# A helical minibinder against a fungal cupin domain

A glycine, flanked by a leucine and an aspartate in a loop near the target's C-terminus, leaves a stretch of backbone that a binder helix can approach closely. The target is the (S)-ureidoglycine aminohydrolase cupin domain-containing protein of Phlebopus sp. FC_14, and the binder is a 90-residue helical miniprotein.

Target sequence: MPCHVKKAQSLFPTLTPVIHTFAIQELLGHAEKENPATFGIFTIDGGNPTSYNKLPFHGFVVVTEGQGFVEDLDKPGQSTTMEVGDILHVHPGTSFRWGSTTKCKGFYVHLKALGDPVFVNGLY

Starting binder: SEVARLLRELRRLIREFMRLLREIERRRASGEGGITEREVREIERAYREIQRARAELYWDDEEVSEEEIQRVQALVDRLLAKLREVARNQ

This is the structural model for those sequences.
């Protein structure tokens, strides 16, 4: 029904890391049974990369500043650089690692219910 | 403003409940006990409530009603009390 706009750019400086240098905050979404979705923002500074074992949903990422990298942990040693405007799709069941040597920030969509802690819980 | 203050409180609560969630996962990974399944469910519920409350505030594009402000204030008060309870039981 109504269109809702969240002005997210001013929110990036408010983030603090949840683990290593990785910070994340859910902004919008819903918990509808068949098509749940959560949209949010993230930042990464240089330092230890962050990992997740067997993502239980589809994840999408767009880089909006800086650059980062992502590695499929089932194919170790093969890292892909992500630059501004690049889009990442992480399929359910994927184990992956990501980070930045300098700084990276952007947006994500997780096809999970808003407020479900499953992603935050599984970060290492 | 009152909305700005509530946003700051919600951000603080998100950080604290994220920390608790991370500690729960650390204990599970190490086999360390000391947290009941009931306590885990309560912490996860609090995290969901905080995230949904923040997402429902639309002050960038809409005025927030007094009813919404009072509902969020009550949530903040309840969750601050929950954090104090958890701290006493560590």
């Amino acid at each position: 029904m109504p269109c809702h706009v969240k002005k997210a750019q001013s929110l990036f400086p408010t983030l603090t890391p949840v683990i290593h240098t990785f910070a994340i905050q859910e902004l919008l979404g819903h918990a509808e049974k068949e098509n749940p979705a959560t949209f949010g923002i993230f930042t990464i500074d240089g330092g230890n990369p962050t990992s997740y074992n067997k993502l239980p949903f589809h994840g999408f990422v767009v880089v909006t500043e800086g650059q980062g990298f992502v590695e499929d942990l089932d194919k170790p040693g093969q890292s892909t650089t992500m630059e501004v405007g690049d889009i990442l799709h992480v399929h359910p069941g994927t184990s992956f690692r990501w980070g930045s040597t300098t700084k990276c920030k952007g947006f994500y969509v997780h096809l999970k219910a808003l407020g479900d802690p499953v992603f935050v819980n599984g970060l290492y | 403003s009152e909305v700005a203050r509530l946003l700051r409180e919600l951000r603080r609560l998100i950080r604290e409940f994220m920390r608790l969630l991370r500690e729960i996962e650390r204990r599970r990974a190490s086999g360390e006990g000391g947290i009941t399944e009931r306590e885990v469910r309560e912490i996860e519920r609090a995290y969901r409530e905080i995230q949904r409350a923040r997402a429902e505030l639309y002050w960038d594009d809409e005025e927030v009603s007094e009813e919404e402000i009072q509902r969020v204030q009550a949530l903040v008060d309840r969750l601050l009390a929950k954090l104090r309870e958890v701290a006493r039981n560590q």

All structures here are models, and every effect on binding is calculated from them rather than measured. Substitutions are always in the binder. Each variant is compared with its parent, the best design so far, and is carried forward only if it outperforms that parent.

## Helices 1 and 2 across the site

The first variant combines E44I, R52I and D61M. In the parent, Glu44 rests on target Pro117, Arg52 lies against target Leu114 and hydrogen-bonds to its backbone, and Asp61 grazes target Lys7. The set is predicted to diminish binding greatly. The binder can no longer be placed reliably, so no contacts show which substitution is responsible.

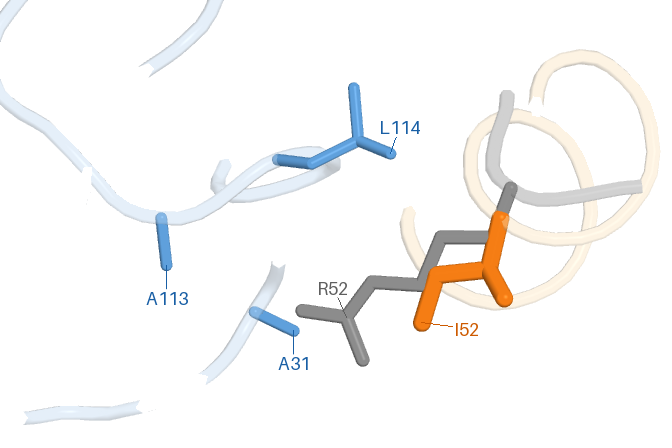
R52I beside target Ala31, Ala113 and Leu114, with the old side chain gray, the new one orange and target residues blue. In every panel, a dashed line is a polar contact in that particular model; the discussion ignores those that don't recur across predictions.

M18E and E44D alter the methionine touching target Val18 and Val120 and the glutamate on target Pro117. This variant underperforms in silico and has no dependable bound structure. A charge between two valines is plausibly costly, though the shorter acid at position 44 may contribute.

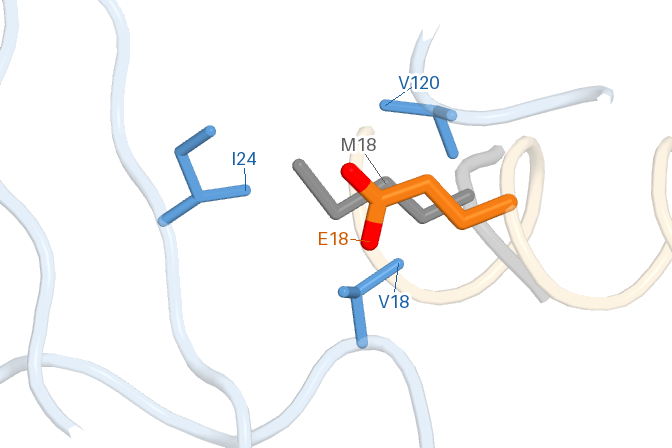
M18E among target Val18, Ile24 and Val120.

L57V, Y58N and D60E change the end of helix 2, where the Leu57 backbone hydrogen-bonds to target Lys6, Tyr58 meets target His4, and Asp60 bonds to the backbone of target Lys7. The combination is computed to be unfavorable. Its placement is uncertain, but losing the tyrosine's broad nonpolar surface is one possible cause.

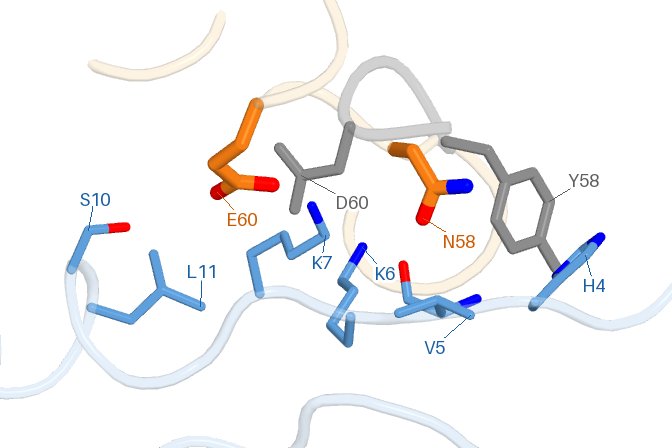
Y58N and D60E near target His4, Lys6, Lys7 and Leu11.

R52Y replaces the arginine on target Leu114, while E62D shortens a loop residue that skims target His4. The variant is superior by the score and becomes the parent. Tyr52 lies against the leucine, and Asp62 has no lasting contact. Binder Tyr58 now reaches target Leu28, and binder Asp61 forms a salt bridge with target Lys6. An aromatic ring should suit the leucine, although neither substitution is tested alone.

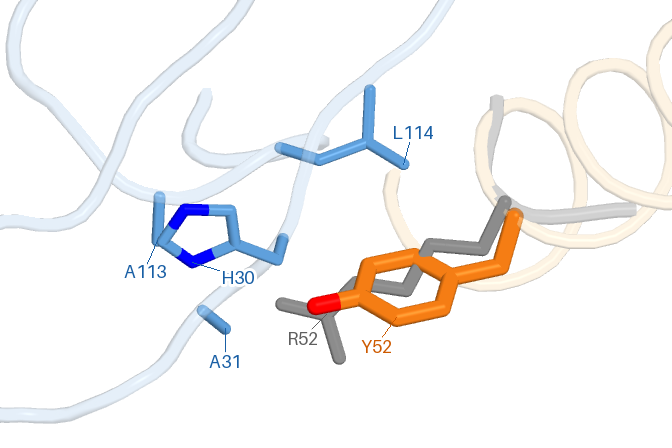
R52Y with target His30, Ala31, Ala113 and Leu114.

## The target's strand and glycine loop

Next come R22I, R54L and Y58A. Arg22 contacts target Ile19, Val120 and Leu123, bonding to the backbone of the latter two; Arg54 leans on target Gln25; and Tyr58 covers target Lys6, Leu11 and Leu28. The result is inferior by the score. Ile22 keeps the nonpolar contacts without the hydrogen bonds, whereas Leu54 and Ala58 disengage. Alanine is probably too small to fill the tyrosine's place.

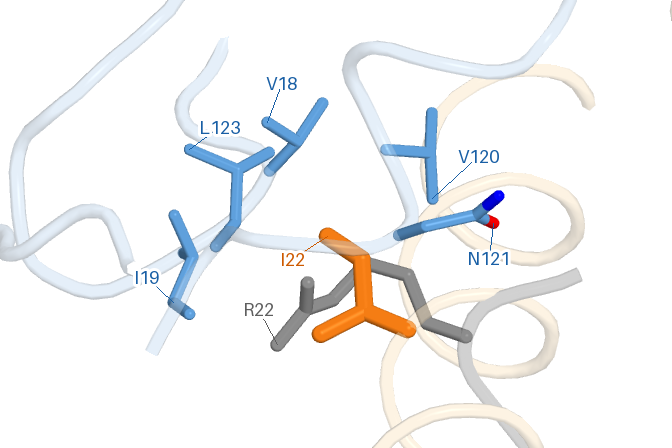
R22I next to target Val18, Ile19, Val120 and Leu123.

R15F and R48E remove the arginines lying on target Thr16 and Gly115, respectively. Together they are computed to be strongly unfavorable, and no convincing complex emerges. Glu48 might be repelled by nearby target Asp116 or by the loop's carbonyls, but its effect cannot be separated from that of the phenylalanine.

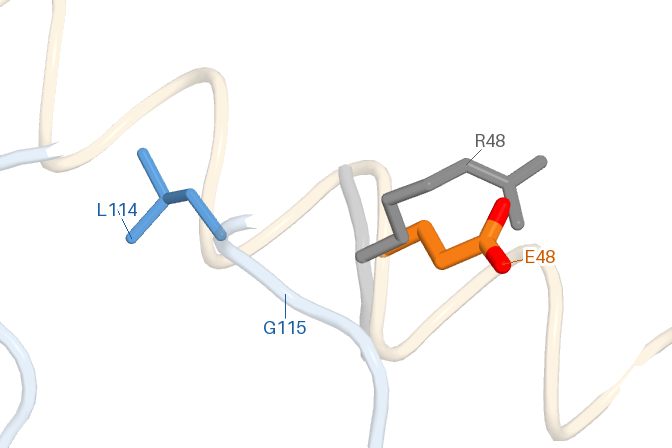
R48E facing target Leu114 and Gly115.

R11L, R48L and A55F affect the arginines on target Thr14 and Gly115, plus an alanine just within reach of target Leu27, Leu28 and Leu114. In silico, this variant underperforms by a wide margin, with its position on the target unresolved. Phenylalanine may crowd the helix away, and the leucines cannot offer arginine's polar interactions.

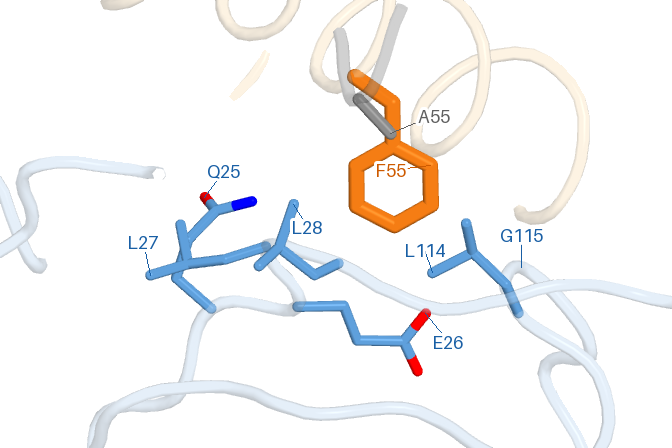
A55F near target Gln25, Glu26, Leu27, Leu28 and Leu114.

E44W is paired with Y58L, changing the contact with target Pro117 and the ring over target Lys6, Leu11 and Leu28. Predicted binding diminishes sharply. There is no trustworthy structure to explain why, although each replacement of Glu44 so far has come in an inferior variant, which hints that the glutamate matters.

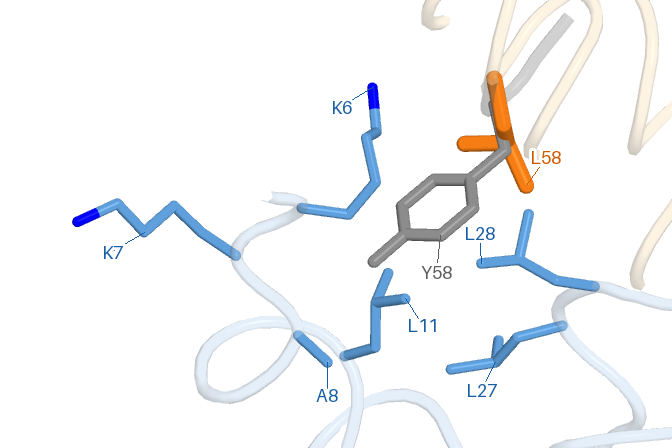
Y58L laid onto the parent's pose, near target Lys6, Leu11, Leu27 and Leu28.

E25H changes the binder glutamate touching target Asn121, and Y58I replaces the same tyrosine as before. The pair is predicted to boost binding, and both substitutions are carried forward. His25 stays against the asparagine. Ile58 retains the backbone hydrogen bond to target Lys6 and nestles among target Lys6, Leu11, Gln25 and Leu27, while binder Trp59 gains a hydrogen bond to the backbone of target Leu27. Position 58 evidently needs no ring, and a branched aliphatic group may fit well against the strand, though His25 could share the credit.

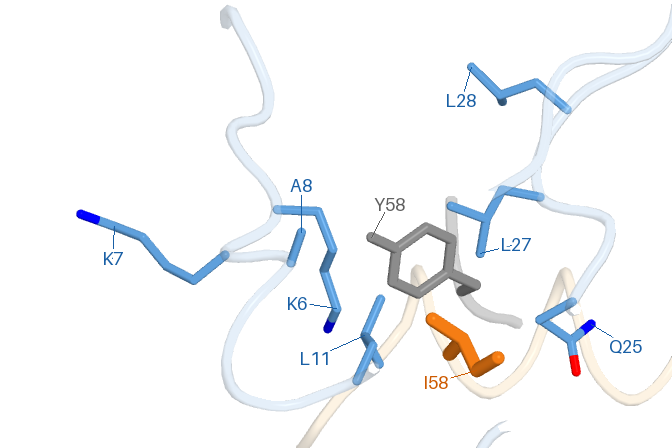
Y58I among target Lys6, Leu11, Gln25, Leu27 and Leu28.

R54Q and D61Q neutralize two charges. Arg54 hydrogen-bonds to target Gln25 and the backbone of target Thr14, and Asp61 pairs with target Lys6. The score is essentially unchanged. Gln54 keeps the bond to the glutamine, Gln61 loses the salt bridge, and binder Arg11 picks up a bond to target Gln25. The lost interactions appear dispensable, or are offset by new ones.

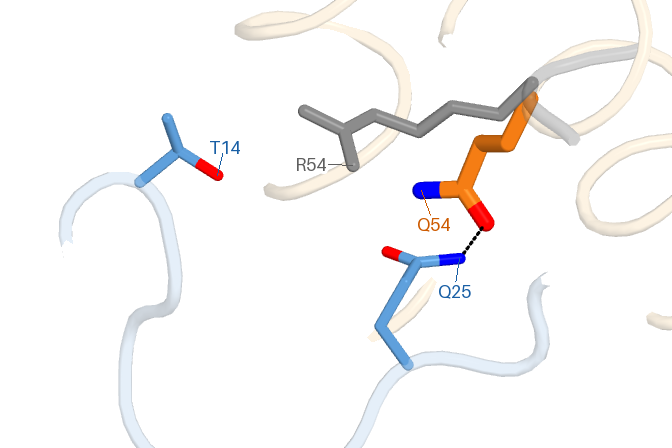
R54Q beside target Thr14 and Gln25.

## Helix 1 on the target's threonines and valines

R22I returns with A55V. In this parent, Arg22 sits against target Ile19 and Val120, and Ala55 brushes target Glu26 and Leu27. The variant performs about as well as the parent in silico. Ile22 touches target Val120, and Val55 reaches target Leu27 and Leu114. Position 55 seems to have room for modest growth, with no evident benefit from the added contact.

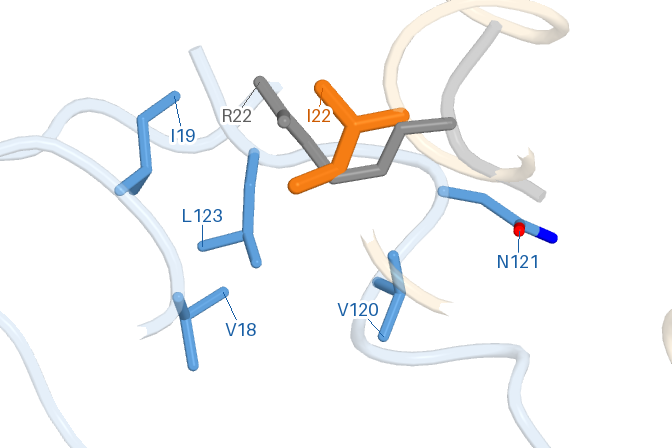
R22I with target Val18, Ile19, Val120, Asn121 and Leu123.

R11F and R15L make two helix 1 positions nonpolar. Arg11 donates hydrogen bonds to the backbone of target Thr14 and Leu15, and binder Arg15 lies along target Thr16 and Pro17. This pair is far inferior by the score and yields no reliable docking. Phenylalanine cannot bond to those carbonyls as arginine does, which is a likely part of the cost.

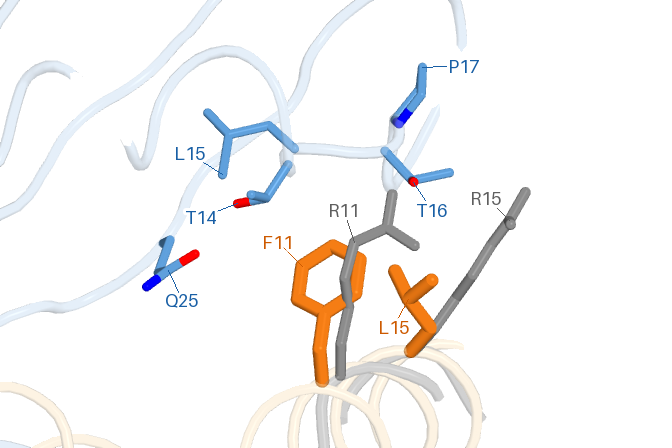
R11F and R15L by target Thr14, Leu15, Thr16, Pro17 and Gln25.

R15I, M18T and R54M come together. Besides the arginine on target Thr16 and Pro17, they replace the methionine spanning target Thr16, Val18, Ile24 and Val120, and the arginine bonded to target Thr14 and Gln25. The variant outperforms the parent in silico and takes its place. Ile15 contacts target Thr16 and Val18, Thr18 touches target Val120, and Met54 rests on target Gln25. Binder Arg11 adds hydrogen bonds to target Thr14 and Gln25. Removing two neighboring positive charges may let Arg11 settle there, but the individual contributions are unknown.

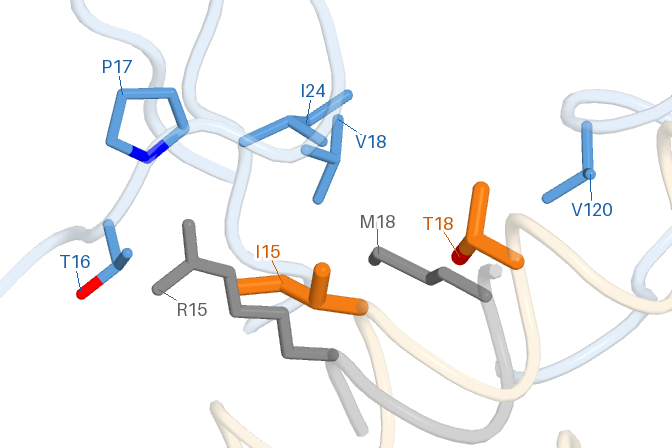
M18T and R15I against target Thr16, Pro17, Val18, Ile24 and Val120.

## The binder's periphery and the target's C-terminus

E23G, V40I and I69L fall in helices 1, 2 and 3, at positions with no persistent target contact. Their computed effect is about neutral. The new residues also stay clear of the target, which probably explains the indifference.

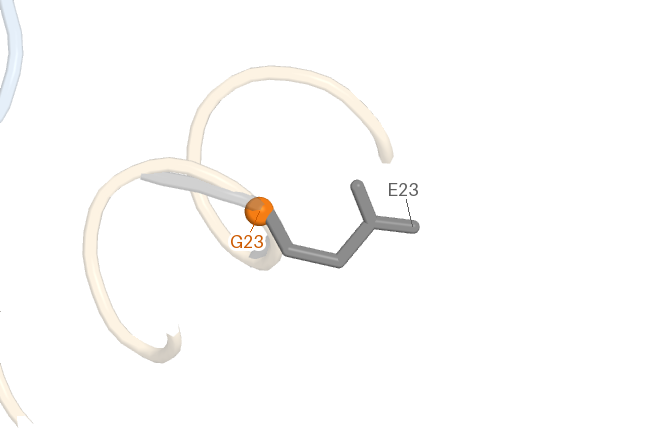
E23G, with no target residue close enough to be drawn.

R22I is next combined with S30A. Arg22 now contacts target Val120 and Leu123 and bonds to the latter's backbone, while Ser30 is off the interface. Predicted binding hardly moves. Ile22 spreads over target Val18, Ile19, Val120 and Leu123, and binder Arg19 bonds to the backbone of target Pro17, though binder Ile58 loses some packing. These gains and losses may cancel.

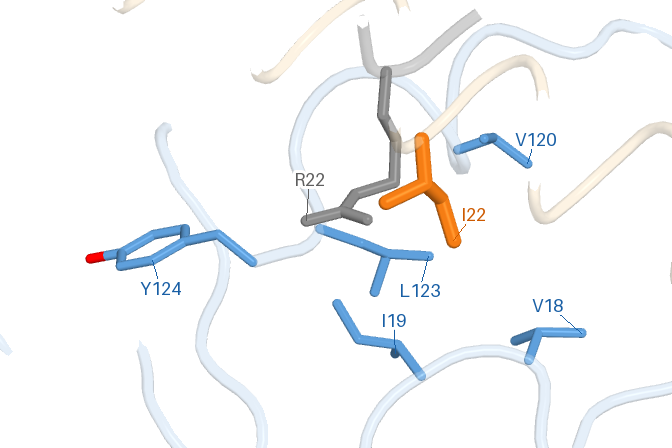
R22I amid target Val18, Ile19, Val120, Leu123 and Tyr124.

Another variant joins R22I to R48F and A55G, so it also changes the arginine on target Gly115 and the alanine lightly touching target Glu26, Leu27 and Leu114. It is computed to be highly unfavorable. Ile22 sits as in the previous variant and Phe48 still meets the target glycine, but Gly55 makes no stable contact, and binder Arg11 loses its hydrogen bonds to target Thr14 and Gln25. Since R22I is tolerated elsewhere, the likelier causes are the lost charge at position 48 or a glycine loosening helix 2.

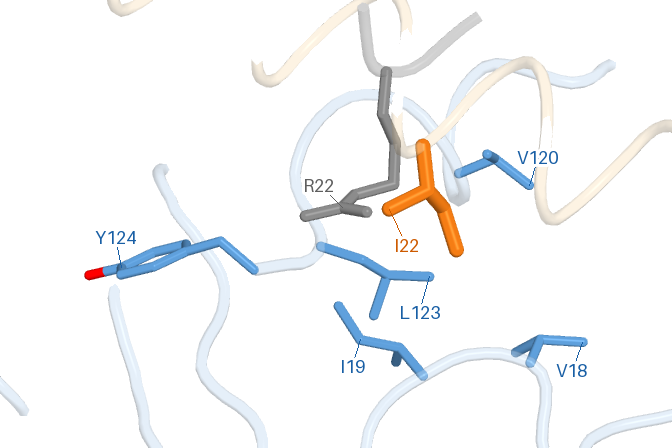
R22I near target Val18, Ile19, Val120 and Leu123.

R22I with G33P changes the same arginine on target Val120 and Leu123, plus a binder loop glycine away from the interface. By the score, variant and parent are roughly level. Ile22 again covers the nonpolar patch, and Pro33 does not engage the target. Binder Arg11 loses its bonds to target Gln25 and the backbone of target Thr14, so those particular losses seem insufficient to explain the previous variant's drop.

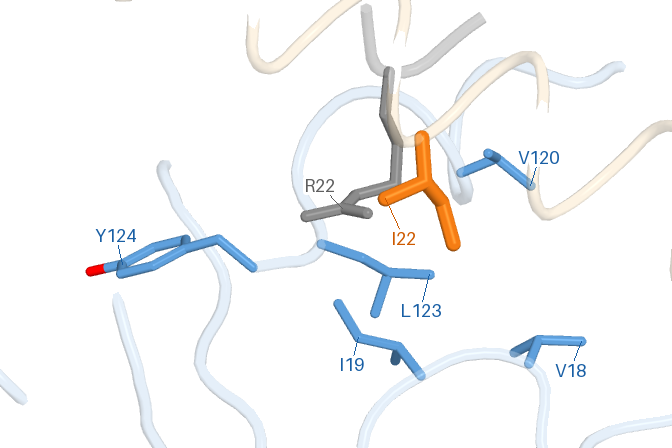
R22I alongside target Val18, Ile19, Val120, Leu123 and Tyr124.

## The whole interface

The best design is the variant that introduces R15I, M18T and R54M, and it inherits R52Y, E62D, E25H and Y58I. It far outperforms the starting binder in silico, and its interface is modelled with confidence.

Final binder: SEVARLLRELRRLIIEFTRLLREIHRRRASGEGGITEREVREIERAYREIQYAMAELIWDDDEVSEEEIQRVQALVDRLLAKLREVARNQ

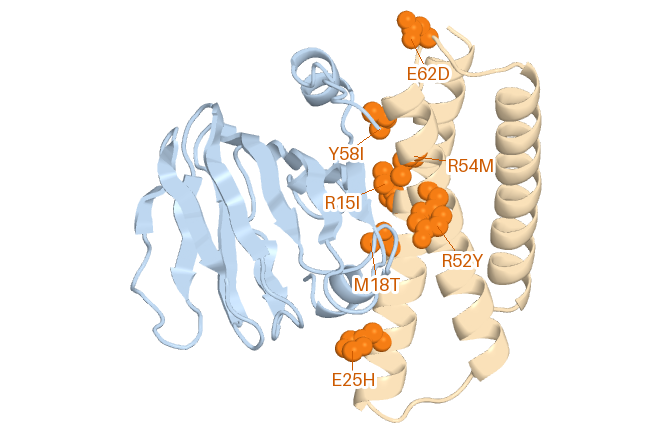
The final complex, with the target pale blue, the binder pale orange and side chains that differ from the start as orange spheres.

On helix 1, the predictions favor arginine at position 11, donating hydrogen bonds to target Thr14 and Gln25. Compact branched residues, Ile15 and Thr18, suit the surface formed by target Thr16, Val18 and Val120, with binder Leu21 also on that last valine and His25 on target Asn121. Position 22 accepts arginine or isoleucine.

On helix 2, they favor keeping Glu44, Tyr47, Arg48 and Gln51 around target Gly115 and Pro117, with tyrosine at 52 against target Leu114. The target's strand is matched by methionine at 54, alanine or valine at 55, and isoleucine at 58.

Because substitutions always come in groups, the cautions are inferences. The predictions argue against nonpolar replacements for Arg11, replacing Glu44 or Arg48, an acid at 18, phenylalanine or glycine at 55, and alanine or asparagine at 58. Changes away from the interface offer little computed gain.